# Reading a nanobody interface on a Bacillaceae cytosolic protein

The nanobody covers a patch of helices and adjoining loops on its target, a cytosolic protein from Bacillaceae. This surface mixes hydrophobic side chains, exposed backbone and charged residues.

Target sequence: MKTYYDVQKFFRRFGIITYIGNREAEIELSLIELQSLKQEGVISDEDYYQCLGVLSYEKEMAIEKRSGKQ

Starting nanobody: DVQLVESGGGVVQPGGSLRLSCVASGYISGIRITGWYRQAPGKEREKVAHISVMDYTGYADSAKGRFTISRDESKNTVYLQMNSLRPEDTAAYYCRALDFGLRKGYWGQGTLVTVSS

The predicted pose of the binder on its target:
């Protein structure tokens, strides 16, 4: 699990689609869905942390882009 | 609203088999994950198995190799095939369905499984 696309593919296993057309909104929705899957016990800790790592990185990159960081 | 109705419970000898059914009705188009839980007397309710609308499955360690979850979309039904039953499997078995769009979970009424010699 390395990319945002990989997380989207992972969610499709459950019929969960997070595409909205706004990357920051998609990341936030994805974090909510990931937490729900974890809380219901339908994913392993390993998958949870791999997805969380990718989404956290994407969130940080989106914040830096919006703030104009070099 | 969603209604879940379980059936197929009963009394069986150790080593026997049962198939549980969970029929869903109502506004079911948003359900993404359906699973089976059980609660033995004096114990907390525990997850047994789950299945997604894409047929991805998962099992508790206590169920692996003995139980198989499956679904028939045409009948809006999820099954739990239980083989090699043990006295420790004696419990009320509950169906749970999860609608991620509405952020709601639903429970059935339960069906009793008793494994005794």
């Amino acid at each position: 699990m390395k990319t945002y696309y990989d997380v989207q593919k992972f969610f499709r296993r459950f019929g969960i689609i997070t595409y909205i057309g706004n990357r920051e909104a998609e990341i936030e929705l994805s974090l909510i869905e990931l937490q729900s899957l974890k809380q219901e016990g339908v994913i392993s800790d390993e998958d949870y942390y791999q997805c969380l790592g990718v989404l956290s990185y994407e969130k940080e990159m989106a914040i830096e882009k919006r703030s104009g960081k070099q | 609203d969603v209604q879940l109705v379980e059936s197929g419970g009963g009394v069986v000898q150790p080593g026997g088999s049962l198939r549980l059914s969970c029929v869903a009705s109502g506004y079911i188009s948003g359900i993404r994950i359906t699973g089976w839980y059980r609660q033995a007397p004096g114990k907390e309710r525990e997850k047994v198995a789950h299945i997604s609308v894409m047929d991805y499955t998962g099992y508790a360690d206590s169920a692996k190799g003995r139980f198989t979850i499956s679904r028939d979309e045409s009948k809006n039904t999820v099954y739990l095939q239980m083989n090699s039953l043990r006295p420790e499997d004696t419990a009320a078995y509950y169906c749970r369905a999860l609608d991620f769009g509405l952020r709601k979970g639903y429970w059935g009424q339960g069906t009793l499984v008793t494994v005794s010699s």

All structures and binding effects here come from computation, not measurement. Numbering runs sequentially along each chain, not by an antibody scheme.

At the start, CDR1 and CDR2 cover target Arg13 to Gly15 and Val42, while CDR3 meets target Ile16 and the helix carrying Glu33, Ser36, Leu37 and Glu40. Each variant makes swaps in the current lead, initially the starting nanobody, and is compared with it.

## 1. S52V and Y56L

Once S52V and Y56L are introduced, the predicted interaction weakens sharply. In the current lead, binder Ser52 hydrogen-bonds to the backbone of target Arg13 and touches Phe14, while binder Tyr56 lies against that arginine. The variant has no reliable pose. Losing either the serine hydroxyl or the aromatic ring could be responsible.

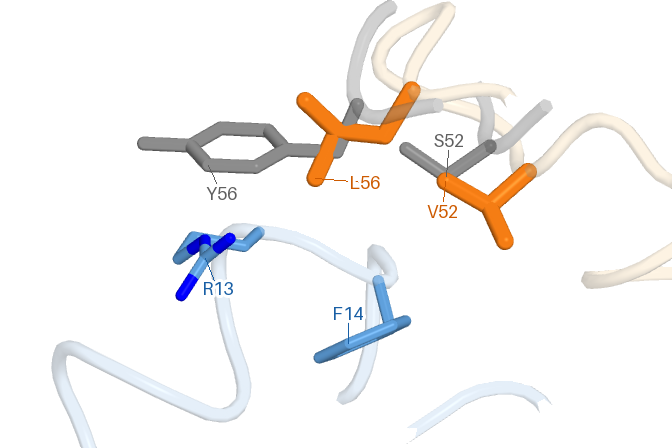
S52V and Y56L beside target Arg13 and Phe14, with old side chains gray, new ones orange and target residues blue. In every panel, a dashed line is a polar contact in that particular model; only those that persist from model to model count as bonds in the text.

## 2. H50D

Introducing H50D is predicted to lower binding. Binder His50 rests on target Val42, and with aspartate the nanobody cannot be placed confidently. A carboxylate is probably a poor neighbor for that hydrophobic side chain.

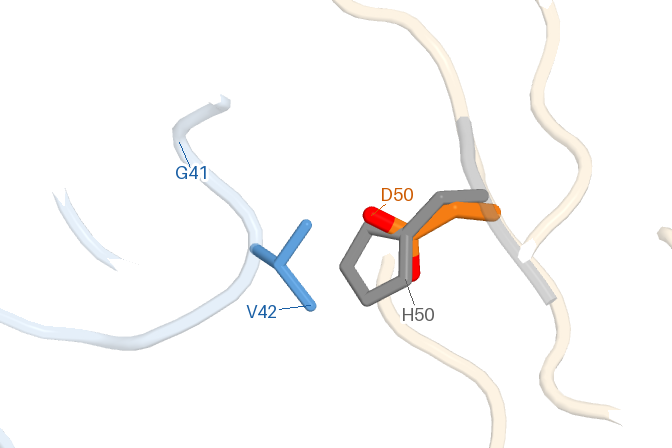
H50D near target Gly41 and Val42.

## 3. L98W and F100D

L98W with F100D is expected to raise affinity, and this variant becomes the current lead. Binder Leu98 touches target Glu40, whereas tryptophan also reaches Ser36. Binder Phe100 covers target Ile16, Ser36 and Leu37; aspartate keeps only Ile16 and sits near the like charge of Glu33. That looks like a poor trade, so the contacts don't fully explain the gain, and neither swap can take sole credit.

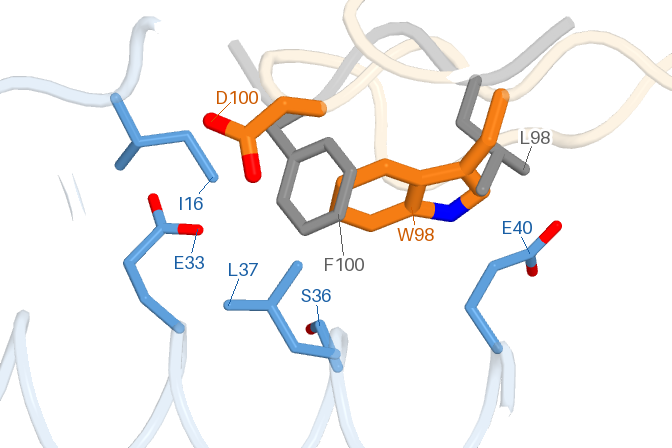
L98W and F100D with target Ile16, Glu33, Ser36, Leu37 and Glu40.

## 4. W98F

For W98F, the computed effect on binding is strongly unfavorable. Binder Trp98 lies against target Ser36 and Glu40, but the phenylalanine variant finds no dependable pose. The smaller ring may give too little support in this particular sequence, and tryptophan stays.

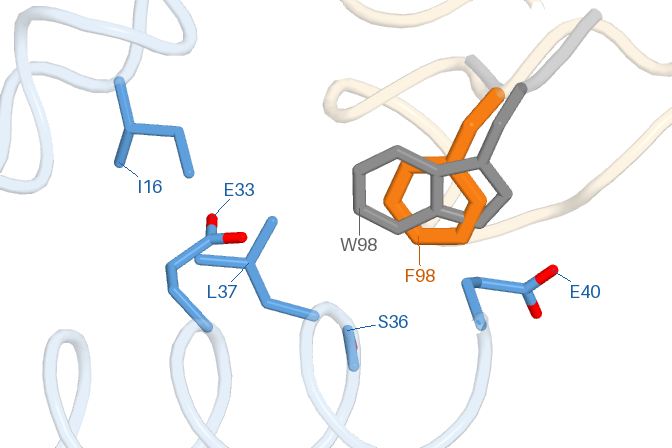
W98F with the target residues around Ser36 and Glu40.

## 5. R32T

With R32T in place, the modelled interaction is essentially unaltered. Binder Arg32 rests on target Gly15 and hydrogen-bonds to its backbone, while threonine only grazes Phe14 and Gly15. The arginine's contacts seem to add little overall, but the current lead stands.

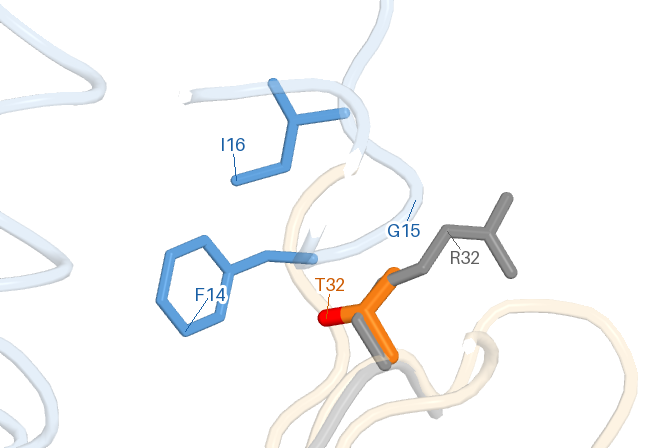
R32T beside target Phe14, Gly15 and Ile16.

## 6. D100I

Introducing D100I is predicted to lower binding greatly. Binder Asp100 touches target Ile16 close to Glu33, so isoleucine might seem to offer better packing without the repulsion. Yet no convincing complex forms, and the old contacts don't explain why.

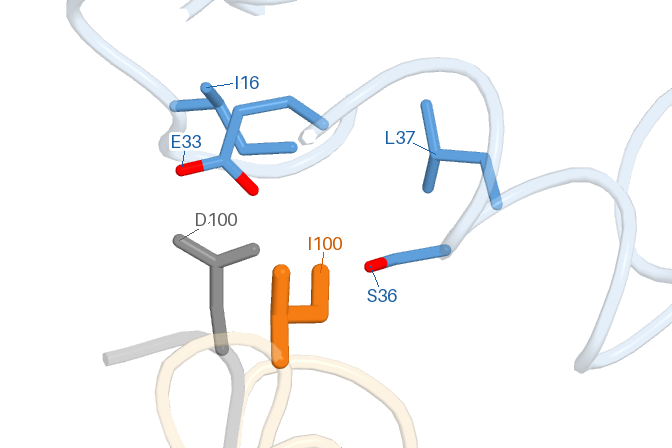
D100I among target Ile16, Glu33, Ser36 and Leu37.

## 7. R32Y

R32Y is expected to reduce affinity steeply. The swap removes the arginine bonded to the backbone of target Gly15 and leaves the pose uncertain. Since threonine loses that bond harmlessly, the likelier problem is fitting a rigid ring against the loop.

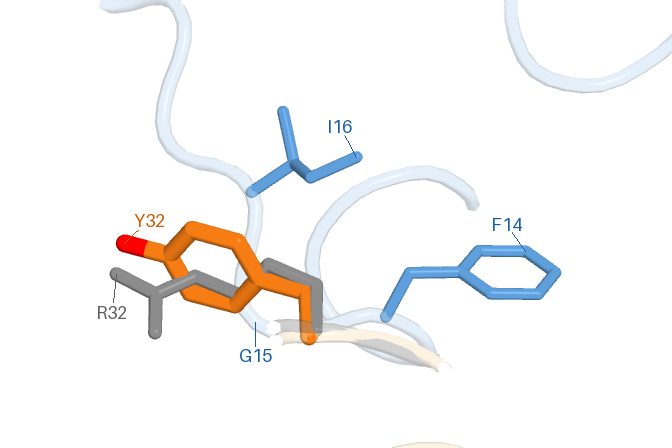
R32Y laid onto the earlier design's pose, near target Phe14, Gly15 and Ile16.

## 8. Y56L and R103D

For Y56L with R103D, the binding prediction is strongly unfavorable. Binder Tyr56 lies on target Arg13, and binder Arg103 forms a salt bridge with target Glu33. The variant has no trustworthy pose. Reversing the charge plausibly turns attraction into repulsion, though the lost ring may matter too.

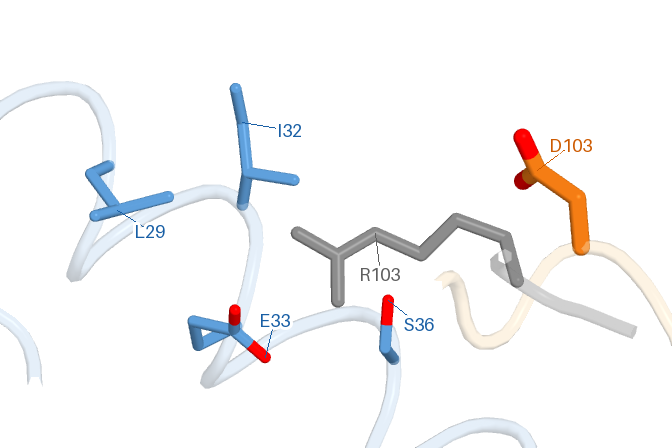
R103D laid onto the earlier design's pose, with target Leu29, Ile32, Glu33 and Ser36.

## 9. S52I and D100E

Once S52I and D100E go in, the computed interaction becomes much weaker, and the pose is unresolved. Isoleucine cannot reproduce the serine side chain's hydrogen bond to the backbone of target Arg13, and glutamate lengthens an acid already close to target Glu33. Either could hurt.

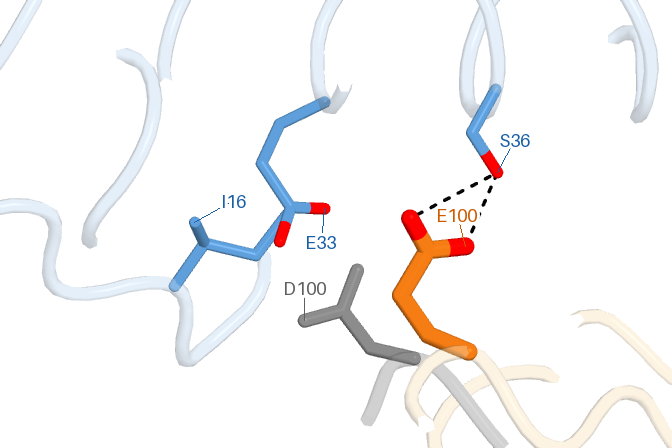
D100E near target Ile16, Glu33 and Ser36.

## 10. S52W

Introducing S52W alone is predicted to cut binding severely. Binder Ser52 fits against target Arg13 and Phe14, whereas tryptophan yields no credible placement. This suggests a need for a small hydrogen-bonding side chain, consistent with the valine and isoleucine variants.

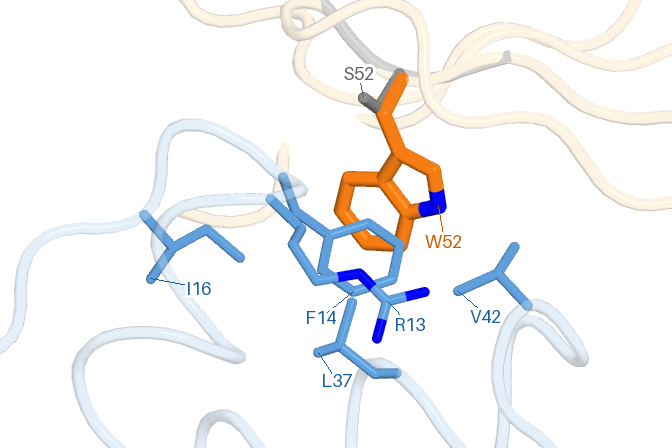
S52W laid onto the earlier design's pose, with target Arg13, Phe14, Ile16, Leu37 and Val42.

## 11. D100L

D100L is expected to lower affinity sharply. Like isoleucine, leucine replaces the aspartate beside target Ile16 and leaves no reliable pose. The acid may help shape CDR3 or interact with water, though the contacts establish neither.

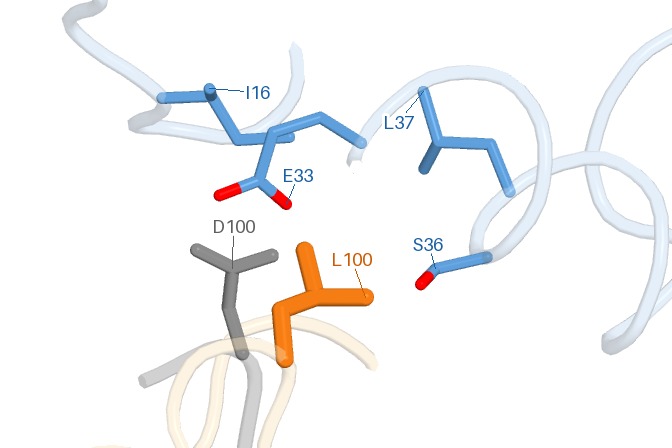
D100L among target Ile16, Glu33, Ser36 and Leu37.

## 12. R103H

For R103H, the predicted effect on binding is unfavorable. The binder trades its salt bridge with target Glu33 for a hydrogen bond to target Ser36. Histidine is shorter and mostly neutral, and its new bond apparently cannot replace the charge pair.

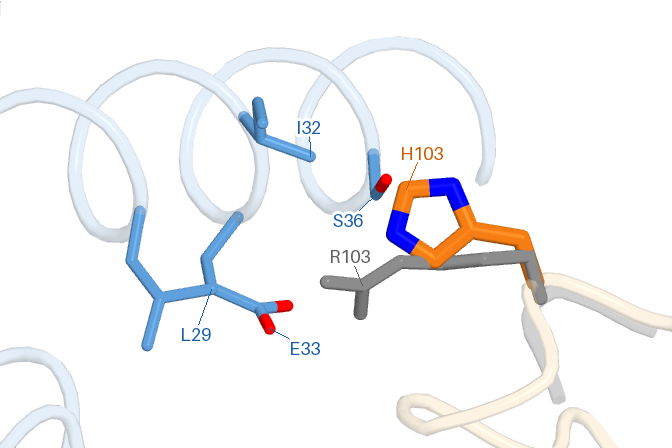
R103H with target Leu29, Ile32, Glu33 and Ser36.

## 13. I33V

After I33V, the modelled interaction stays about the same. Both side chains nestle against target Phe14 and Val42, and binder Arg32 gains contact with target Ile16. A slightly smaller branched hydrophobe seems sufficient, but the swap is not carried forward.

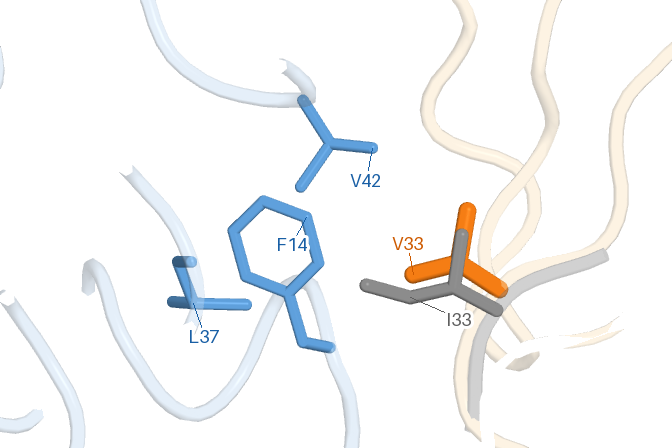
I33V near target Phe14, Leu37 and Val42.

## 14. Y56R

Introducing Y56R is predicted to weaken binding greatly. The tyrosine lying against target Arg13 gives way to a positive charge, and the pose becomes unreliable. Aromatic rings pair well with arginine, so lost packing and added repulsion are both plausible causes.

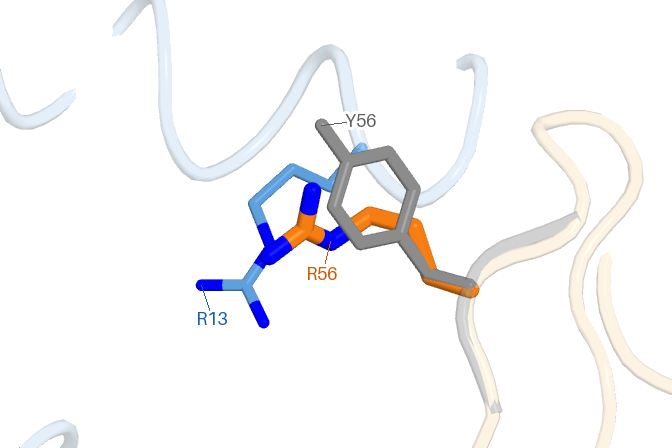
Y56R laid onto the earlier design's pose, beside target Arg13.

## 15. R32N

R32N is expected to raise affinity, and it joins Trp98 and Asp100 in the current lead. The hydrogen bond moves from the backbone of target Gly15 to that of Phe14. A compact amide may reach this backbone better than threonine while sacrificing less flexibility than arginine.

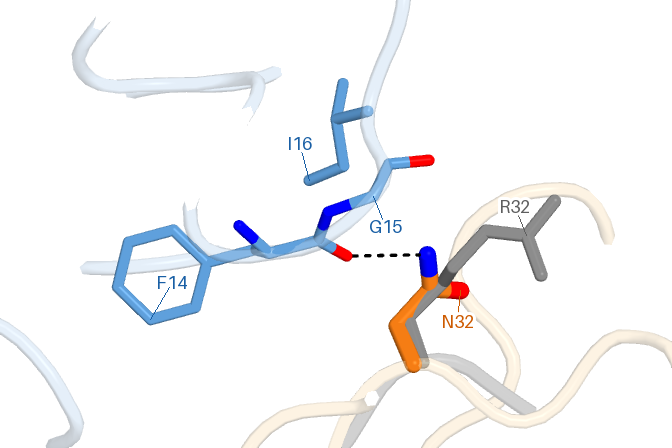
R32N beside target Phe14, Gly15 and Ile16.

## 16. Y56H and R103S

For Y56H with R103S, the computed verdict on binding is strongly unfavorable. Histidine offers target Arg13 a smaller ring, and serine cannot form a salt bridge with target Glu33. No clear pose emerges, and the two effects cannot be separated.

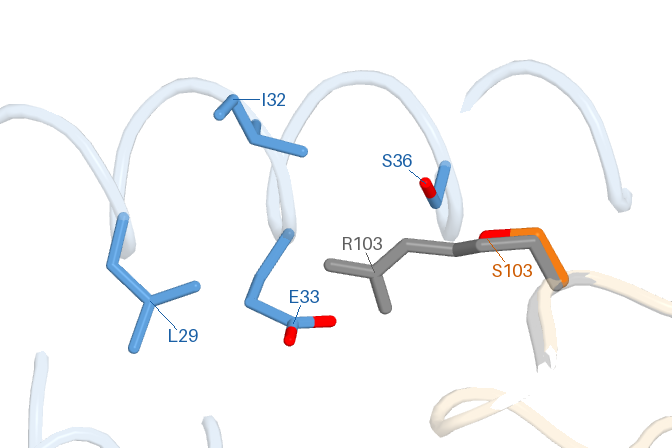
R103S laid onto the earlier design's pose, with target Leu29, Ile32, Glu33 and Ser36.

## 17. N32D and Y56H

Once N32D and Y56H are introduced, the predicted interaction is far weaker, and the nanobody sits differently. Binder residue 32 leaves the backbone of target Phe14 and merely brushes Tyr49 and Leu52. Binder residue 56 moves from target Arg13 to Asp45, Glu46 and Tyr49. Aspartate lacks the amide's hydrogen-bond donor, which may contribute, but neither swap is isolated.

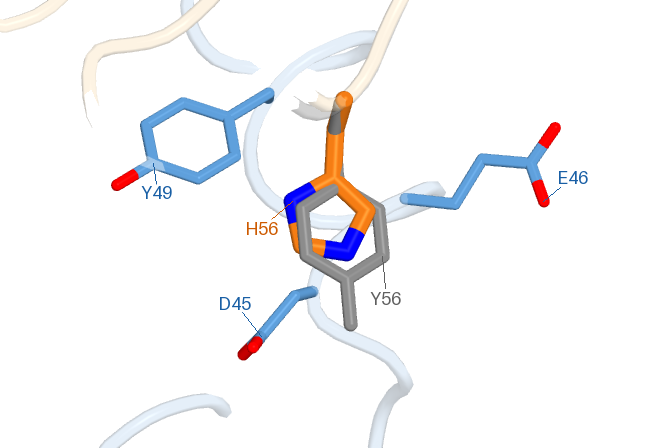
Y56H with the old binder laid onto the new pose, near target Asp45, Glu46 and Tyr49.

## 18. W98F

Introducing W98F is predicted to raise binding, making this variant the current lead. Binder Trp98 by now touches only target Glu40. Phenylalanine keeps that contact, and binder Asp100 gains a hydrogen bond to target Ser36, perhaps because the smaller ring leaves room.

The same swap fares far worse in variant 4, where the only sequence difference is binder Arg32 instead of Asn32. Its predicted effect thus depends on a residue in another loop, possibly through a small shift in how the nanobody sits.

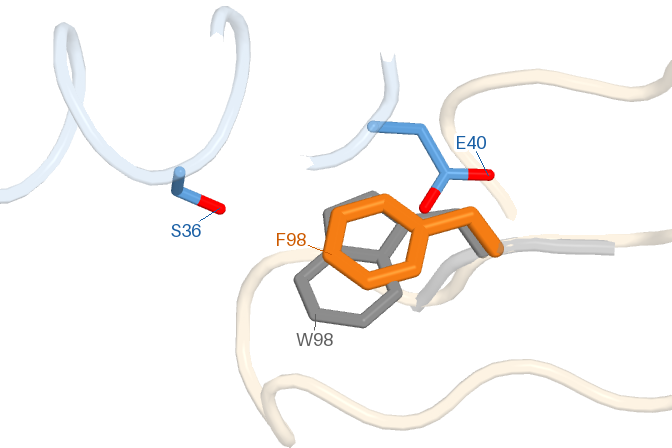
W98F beside target Ser36 and Glu40.

## What this target wants

The best design is variant 18, which carries R32N, L98F and F100D relative to the start and is predicted to bind far better.

Final sequence: DVQLVESGGGVVQPGGSLRLSCVASGYISGINITGWYRQAPGKEREKVAHISVMDYTGYADSAKGRFTISRDESKNTVYLQMNSLRPEDTAAYYCRAFDDGLRKGYWGQGTLVTVSS

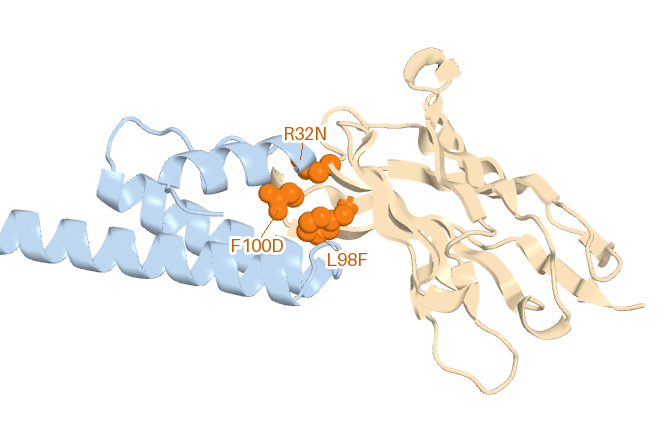
The final complex, with the target pale blue, the binder pale orange and side chains that differ from the start as orange spheres.

Around target Arg13 and Phe14, the predictions favor compact side chains that hydrogen-bond to backbone, namely binder Asn32 and Ser52. They also favor keeping binder Tyr56 against target Arg13, a branched hydrophobe at binder position 33 against target Phe14 and Val42, and binder His50 on that same valine.

Along the acidic helix, they favor binder Arg103 opposite target Glu33, binder Asp100 near target Ser36, and an aromatic ring at binder position 98 over target Glu40, preferably phenylalanine once the binder has Asn32. Binder Lys47, Met54 and Arg96 also contact target Gly41, Arg13 and Glu40, respectively, but their importance is untested.

In the binder, the predictions argue against bulky rings at 32 and 52, aspartate at 50, arginine at 56, leucine or isoleucine at 100, and giving up the positive charge at 103.